# Side-chain edits in a minibinder against a nitroreductase domain-containing protein

A loop phenylalanine, lying near tryptophan and tyrosine rings, distinguishes this site on the nitroreductase domain-containing protein from Candidatus Marsarchaeota. The site also includes several arginines and lysines and a helical face of mixed character. The binder is a 78-residue, three-helix miniprotein. Every structure and outcome described here is computed, and none is a laboratory measurement.

Target sequence: MDLYEAIRKRVACRAFTKQMVPKEKILKILEAGNMAPSPENYQPWEFIIIEDPKIREALTELKLESRRQVLKETYPNLNDEEIEKRVQGNKTALQTASYLIAVCYKDVDNPAETGNMKLSFSSIAAWTCISYMWLAATAEGLGMSPTFYSYHVYNKVKKLLGLPENYHLAAVIRIGYPAKKPLGRKKTVKPLKSKLHLNTFGNPYSLTME

Starting binder sequence: GNPNEFTLEELNAIERRLLRIRKRIMDKYGEDGDPISAMEKAKSPEQAEENLIIAEERMFVVSALFLEVHIQKEKLAQ

Backbone model:
């Protein structure tokens, strides 16, 4: 599909069929992500292709534990039985995705490149990479979504994946064929006109000015 | 301190705000990846499925910011 169709269709995918994604399509998605821009073009991202079922199972159990901690923090009145019932839903997506790909990045500590910003440019570059992957996956007719881990388990995930101390995990990417039809209604998008400013913030941009 | 680095106090304040934002999303659309809570927030199975997608889409930035806060806290602990 063309680029603009992929942009319109891109959504988080939480359920996958059992159909295996051809390696050729996965490589196209990875090549797209690898073309993302980065500061000084240093390309800080790395891709871990997870094929070992023991590692996939360990990532799944760590995600369940991550969810338990998030639920306890968010809803302190839930008991353990209620929490366990809720967390089991995430297990299926990580177990049924055709590919799991950990996107990690090298922490580039360069204050001159960060300027006066408190944000990591390496993290921004990794998420630009993931955004390119997401559009490419959509263009190939695939579904994709990132998996995040809470701070309670994050260092266990880094150790499981063998990340060096100066590398960080952005997300574990789930890729596969979508199990359900796309939703019939479009995602709500604020009108572009309301976000356009002429020269200075707050000065309206007119598309029809004579 | 370096004015281009977060203090622990600033990181804790950002984290508290992220916790509130996460709770608002979960209250409205359900827990990320949990069809039981999504059905509780929905009037139909179709709306429940839409709520799960919205929750994941809305949680994307929040999750990335939680990760950044965690990384920054680890740097301060070194």
């Amino acid at each position: 599909m063309d680029l603009y169709e992929a942009i319109r269709k891109r959504v988080a995918c939480r359920a996958f069929t059992k159909q295996m994604v051809p390696k050729e399509k996965i490589l196209k998605i990875l090549e797209a992500g690898n073309m993302a821009p980065s500061p000084e073009n240093y390309q800080p991202w790395e891709f871990i292709i997870i094929e070992d079922p023991k590692i996939r199972e360990a990532l799944t159990e760590l995600k369940l534990e991550s969810r338990r901690q998030v639920l306890k923090e968010t809803y302190p009145n839930l008991n353990d039985e209620e929490i366990e019932k809720r967390v089991q839903g995430n297990k299926t997506a990580l177990q049924t995705a055709s590919y799991l790909i950990a996107v990690c990045y090298k922490d580039v500590d360069n204050p001159a490149e960060t300027g006066n910003m408190k944000l990591s440019f390496s993290s921004i570059a990794a998420w630009t990479c993931i955004s390119y992957m997401w559009l490419a996956a959509t263009a190939e007719g695939l579904g994709m979504s990132p998996t995040f881990y809470s701070y309670h388990v994050y260092n266990k995930v880094k150790k499981l994946l063998g990340l060096p101390e100066n590398y960080h995990l952005a997300a574990v990417i789930r890729i596969g064929y979508p199990a359900k039809k796309p939703l019939g209604r479009k995602k709500t998008v604020k009108p572009l006109k309301s976000k356009l400013h002429l020269n200075t913030f707050g000065n309206p941009y007119s598309l029809t000015m004579e | 301190g370096n004015p281009n680095e977060f203090t622990l106090e600033e990181l804790n304040a950002i984290e508290r705000r992220l916790l509130r934002i996460r709770k608002r999303i979960m209250d409205k659309y359900g827990e990320d990846g949990d069809p039981i809570s999504a059905m509780e927030k929905a009037k139909s199975p179709e709306q429940a499925e839409e709520n799960l997608i919205i929750a994941e889409e809305r949680m994307f930035v929040v999750s990335a910011l939680f990760l950044e806060v965690h990384i920054q806290k680890e740097k301060l602990a070194q």

## Ile36→Asp

For Ile36→Asp, in the binder's second helix, the predicted change in binding is negligible. The isoleucine only grazes target Lys85, and the aspartate finds no lasting partner despite its complementary charge. Binder Asp32 gains a salt bridge to target Arg67, but the edit is not kept.

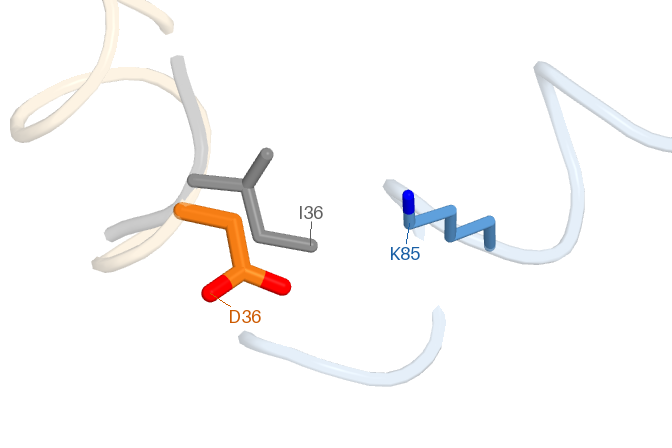
Ile36→Asp beside target Lys85, with the old side chain in gray, the new one in orange and the target in blue. In every panel, a dashed line is a polar contact in that particular model; the description keeps to bonds found in a majority of the models.

## Leu52→Arg

Here Leu52→Arg, in the third helix, keeps predicted binding steady. Leucine rests against target Arg14, whereas arginine puts a like charge beside it, and binder Glu49 loses its salt bridge to target Lys180. These contacts do not explain the absence of a penalty. Leu52 stays.

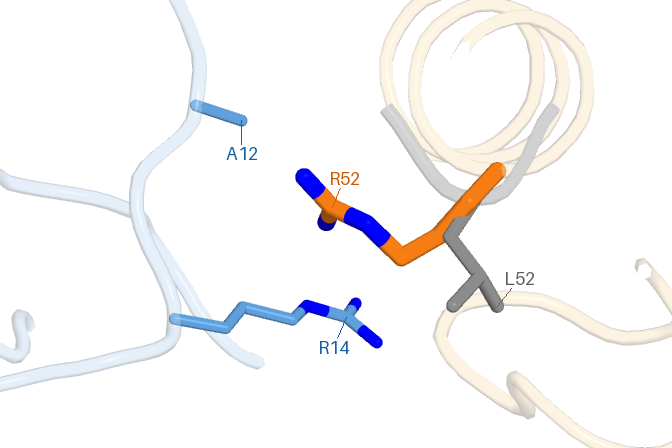
Leu52→Arg with target Ala12 and Arg14.

## Leu67→Ile

With Leu67→Ile introduced in the third helix, modelled affinity rises, and the edit is carried forward. Both isomers lie against target Tyr154. Binder His70 gains a hydrogen bond to target Asn155, while binder Phe60 loses contact with target Trp134. Branching nearer the backbone may seat this stretch of helix better against the aromatic surface.

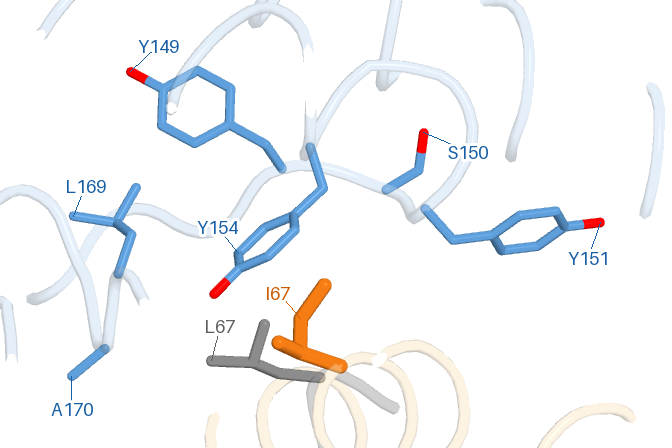
Leu67→Ile among target Tyr149, Tyr151, Tyr154 and Leu169.

## Glu50→Gln

Carrying Glu50→Gln, the binder is expected to bind like the best design so far. This third-helix glutamate only brushes target Leu183 and Lys187, and glutamine still brushes Leu183, so the charge probably contributes little. Binder Pro35 gains contact with target Asn90, and binder Arg22 loses its hydrogen bond to target Thr74. Glu50 is retained.

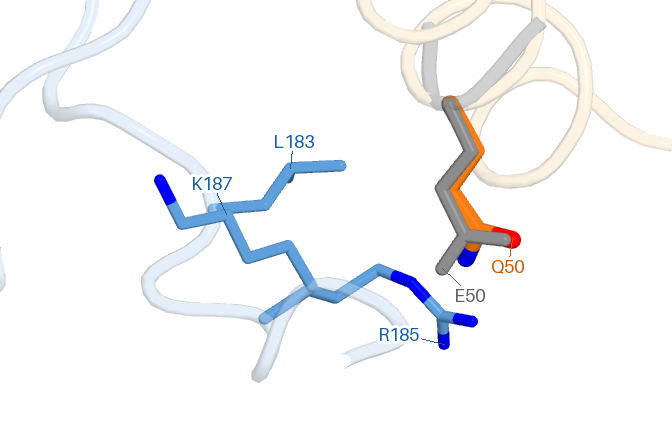
Glu50→Gln near target Leu183, Arg185 and Lys187.

## Pro3→Glu

For Pro3→Glu, in the binder's N-terminal loop, predicted binding shows no clear shift. Proline skims target Asn116 and Lys118, and glutamate skims the lysine without pairing with it. A new salt bridge from binder Glu57 to target Arg185 brings no evident benefit, and the variant is set aside.

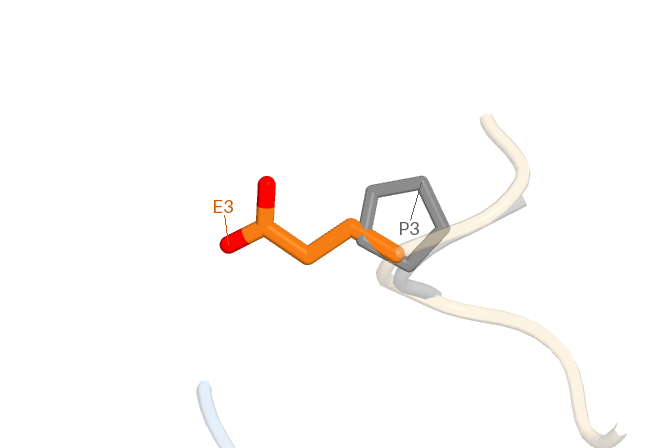
Pro3→Glu, with no target residue close enough to be drawn.

## Arg22→Met

Here Arg22→Met, in the first helix, lowers predicted binding. Arginine lies against target Val70, forms a salt bridge with Glu73 and hydrogen-bonds to Thr74. Methionine keeps only the nonpolar contact, and binder Met26 also loses touch with Val70. The missing polar interactions probably outweigh a new contact between binder Glu31 and target Arg86. Arg22 stays.

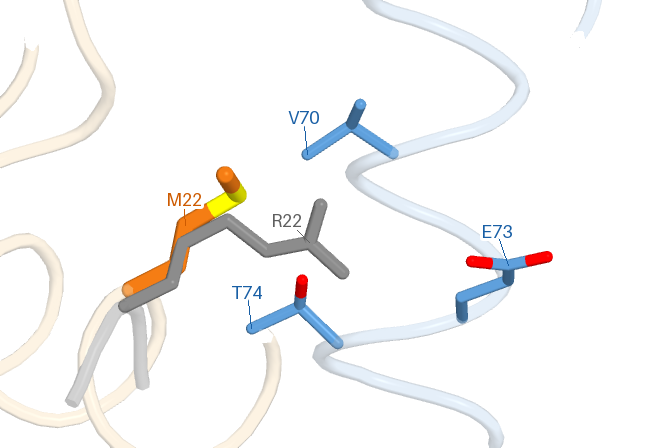
Arg22→Met facing target Val70, Glu73 and Thr74.

## Glu57→Ile

With Glu57→Ile in the third helix, computed affinity falls. Glutamate pairs with target Arg10, contacts Val11 and hydrogen-bonds to the backbone of Ala12. Isoleucine offers neither charge nor a hydrogen-bond acceptor and holds no stable contact, which likely explains the decline. Salt bridges from binder Glu10 and Glu40 to target Lys118 and Arg86, respectively, also disappear. The edit is dropped.

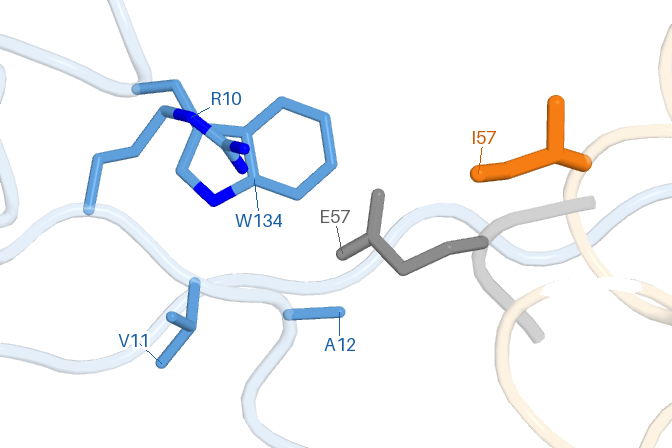
Glu57→Ile with target Arg10, Val11, Ala12 and Trp134.

## Ile53→Tyr

Carrying Ile53→Tyr in its third helix, the binder is predicted to match the best design so far. The larger side chain trades target Leu183 for Val11 and Arg185, and binder Phe60 regains target Trp134. The exchange appears roughly even, and Ile53 remains.

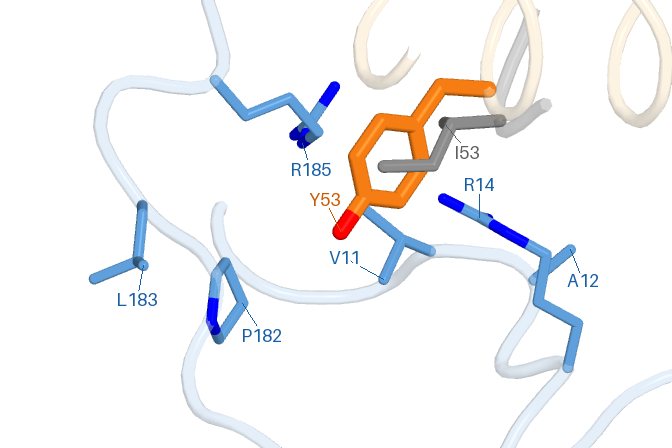
Ile53→Tyr among target Val11, Arg14, Leu183 and Arg185.

## Leu19→Lys

For Leu19→Lys, in the first helix, the predicted direction of binding is upward. Leucine scarcely reaches target Glu73, whereas lysine lies along it and forms a salt bridge. Added positive charge at this acidic residue plausibly outweighs the lost hydrogen bond between binder Arg22 and target Thr74. Lys19 joins Ile67 in the best design so far.

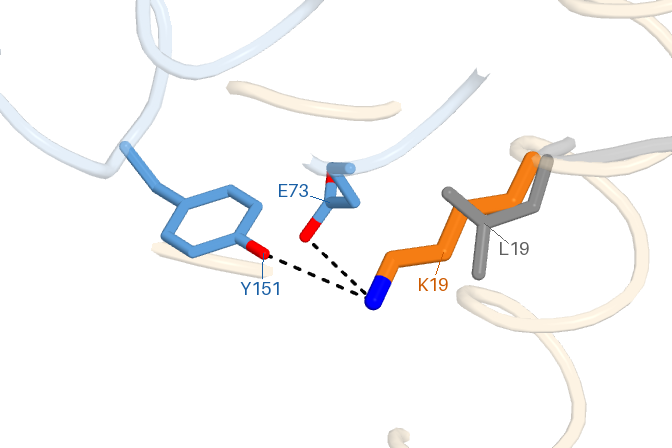
Leu19→Lys with target Glu73 and Tyr151.

## Ser63→Glu

Here Ser63→Glu, in the third helix, leaves modelled binding level. Glutamate preserves the serine's contact with target Phe148 and adds a salt bridge to target Arg67. Binder Asp34 and Glu49 also pair with target Arg86 and Arg14, respectively. The cost of stripping water from these charges may cancel their attraction. The edit is not kept.

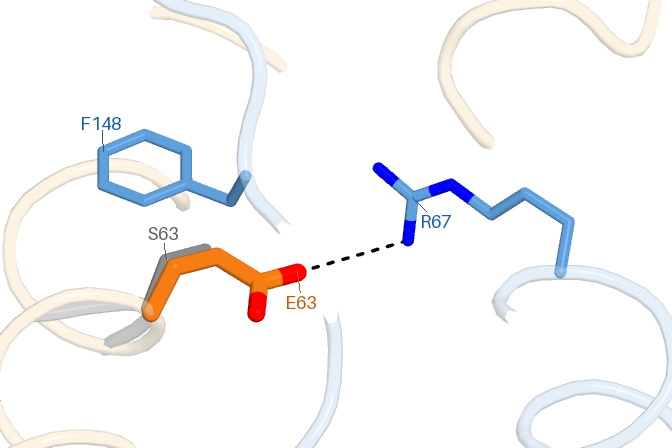
Ser63→Glu with target Arg67 and Phe148.

## Phe60→Ile

With Phe60→Ile introduced in the third helix, predicted affinity rises. In the best design so far, phenylalanine touches target Trp134, Pro146 and Phe148; isoleucine keeps these and also meets Trp127. A compact, branched side chain may fit among the rings more easily than another ring does. Binder Glu49 gains a salt bridge to target Arg14, while binder Glu40 loses its bridge to target Arg86. Ile60 is carried forward.

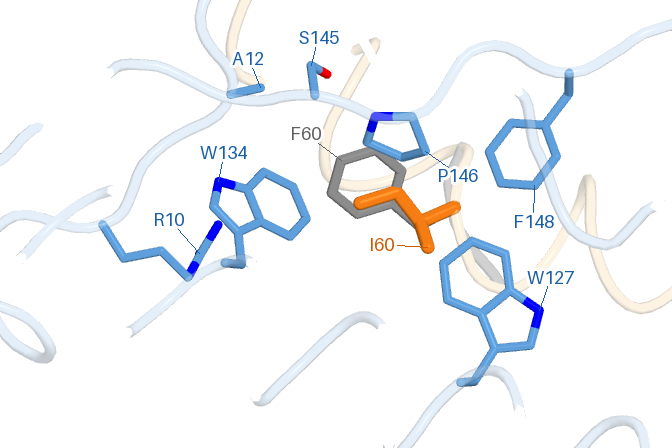
Phe60→Ile among target Trp127, Trp134, Pro146 and Phe148.

## Asp32→Ser

Carrying Asp32→Ser, in the loop after the first helix, the binder is expected to bind about as well as the best design so far. The aspartate's salt bridge to target Arg14 gives way to a glancing contact with target Arg67. Other binder carboxylates engage Arg14, which may make this one dispensable. Asp32 stays.

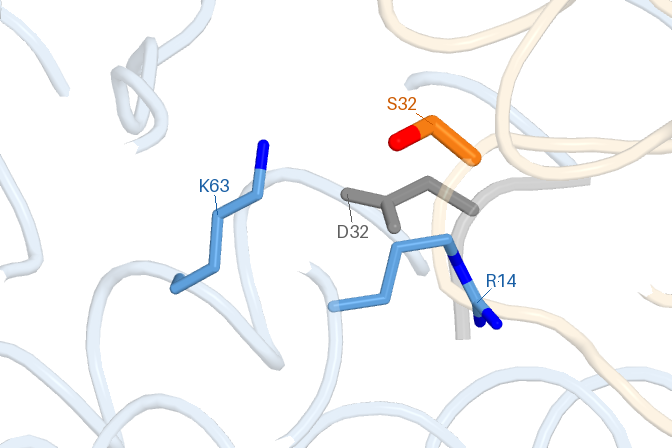
Asp32→Ser near target Arg14 and Lys63.

## Glu5→Ala

For Glu5→Ala, in the N-terminal loop, computed binding moves neither way. Both side chains make only marginal contact with target Lys118, so there is apparently little to lose. Binder Glu68 gains a hydrogen bond to the backbone of target Ser120, but the edit is not adopted.

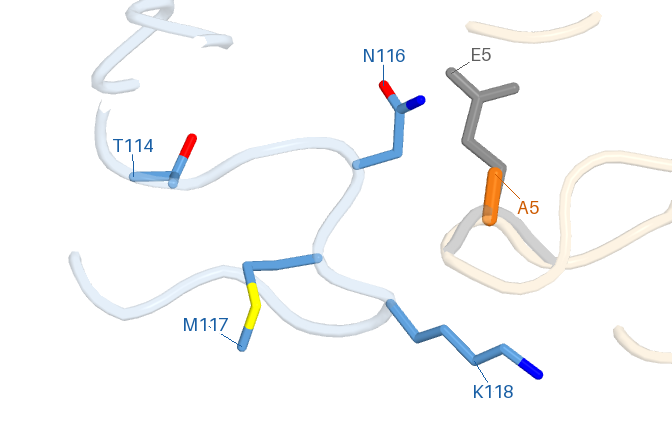
Glu5→Ala near target Thr114, Asn116, Met117 and Lys118.

## Glu57→Asn

Here Glu57→Asn weakens predicted binding. The shorter, neutral amide only grazes target Arg10 and Lys187, giving up the Arg10 salt bridge, the Ala12 backbone hydrogen bond and the packing against Val11 and Ala12. Binder Glu49 and Ile53 also disengage from target Arg14. Since polar and nonpolar replacements both fare worse, this target loop seems to need glutamate's charge, reach or both. Glu57 is retained.

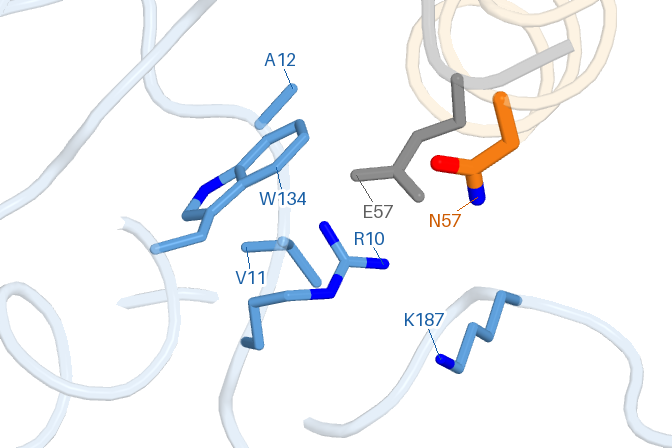
Glu57→Asn with target Arg10, Val11, Ala12 and Lys187.

## Glu31→Val

With Glu31→Val in the loop after the first helix, modelled affinity holds steady. Valine maintains the contact with target Leu71 and also leans on Arg67, suggesting that nonpolar contact suffices here. Binder Asp32 and Glu40 gain salt bridges to target Arg67 and Arg86, respectively, without evident advantage. Glu31 remains.

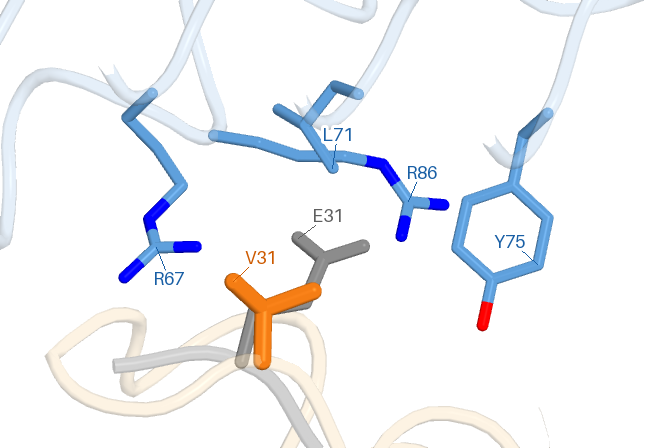
Glu31→Val among target Arg67, Leu71, Tyr75 and Arg86.

## Glu50→Ile

Carrying Glu50→Ile, the binder is predicted to bind like the best design so far. Contact moves from target Leu183 to Arg185. Together with the glutamine variant, this suggests a position indifferent to losing its charge. The edit is set aside.

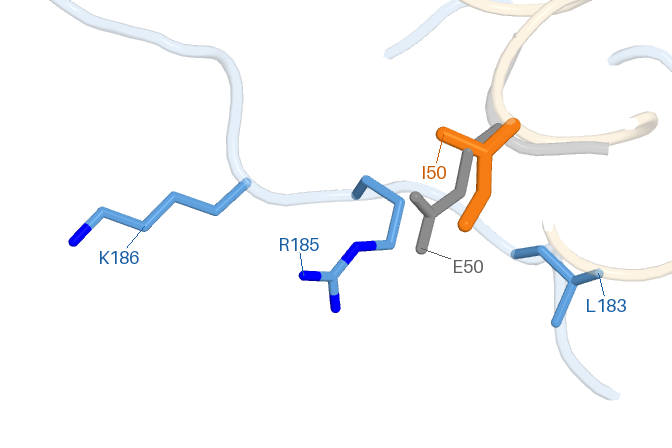
Glu50→Ile near target Leu183, Arg185 and Lys186.

## Ser63→Glu revisited

For Ser63→Glu, now alongside binder Ile60, predicted binding is again essentially unchanged. Either residue touches target Phe148, and this time glutamate forms no salt bridge to target Arg67. Ser63 stays.

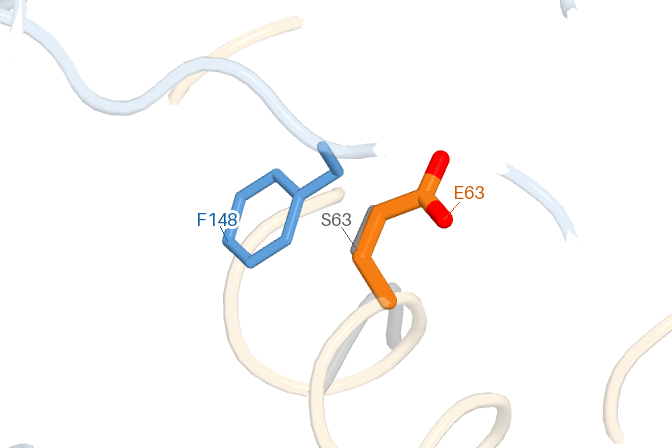
Ser63→Glu beside target Phe148.

## The resulting design and the target's preferences

The best design overall combines Leu19→Lys, Phe60→Ile and Leu67→Ile. It is predicted to bind far better than the starting design, and its interface is modelled with confidence.

Final binder sequence: GNPNEFTLEELNAIERRLKRIRKRIMDKYGEDGDPISAMEKAKSPEQAEENLIIAEERMIVVSALFIEVHIQKEKLAQ

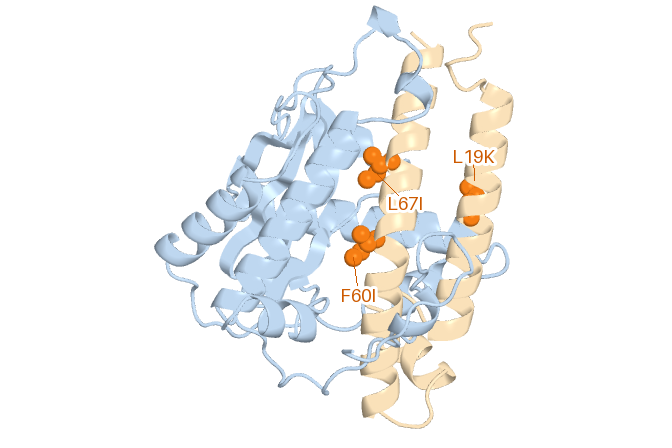
The final complex, with the target in pale blue, the binder in pale orange and the side chains that differ from the start as orange spheres.

The predictions favor a third helix that lays branched aliphatic side chains against the target's aromatic surface. Isoleucine is preferred to phenylalanine at binder position 60, among target Trp127, Trp134, Pro146 and Phe148, and to leucine at position 67, against target Phe148 and Tyr154. Around this core they favor long side chains of complementary charge: binder Glu57 for target Arg10 and the Ala12 backbone, and binder Lys19 and Arg22 for target Glu73.

The edits to avoid are those that remove the charge at binder positions 22 or 57. Positions 3, 5, 31, 32, 36, 50, 52, 53 and 63 tolerate the replacements tried without benefiting from them, and, as position 63 shows, an extra salt bridge does not by itself improve predicted binding.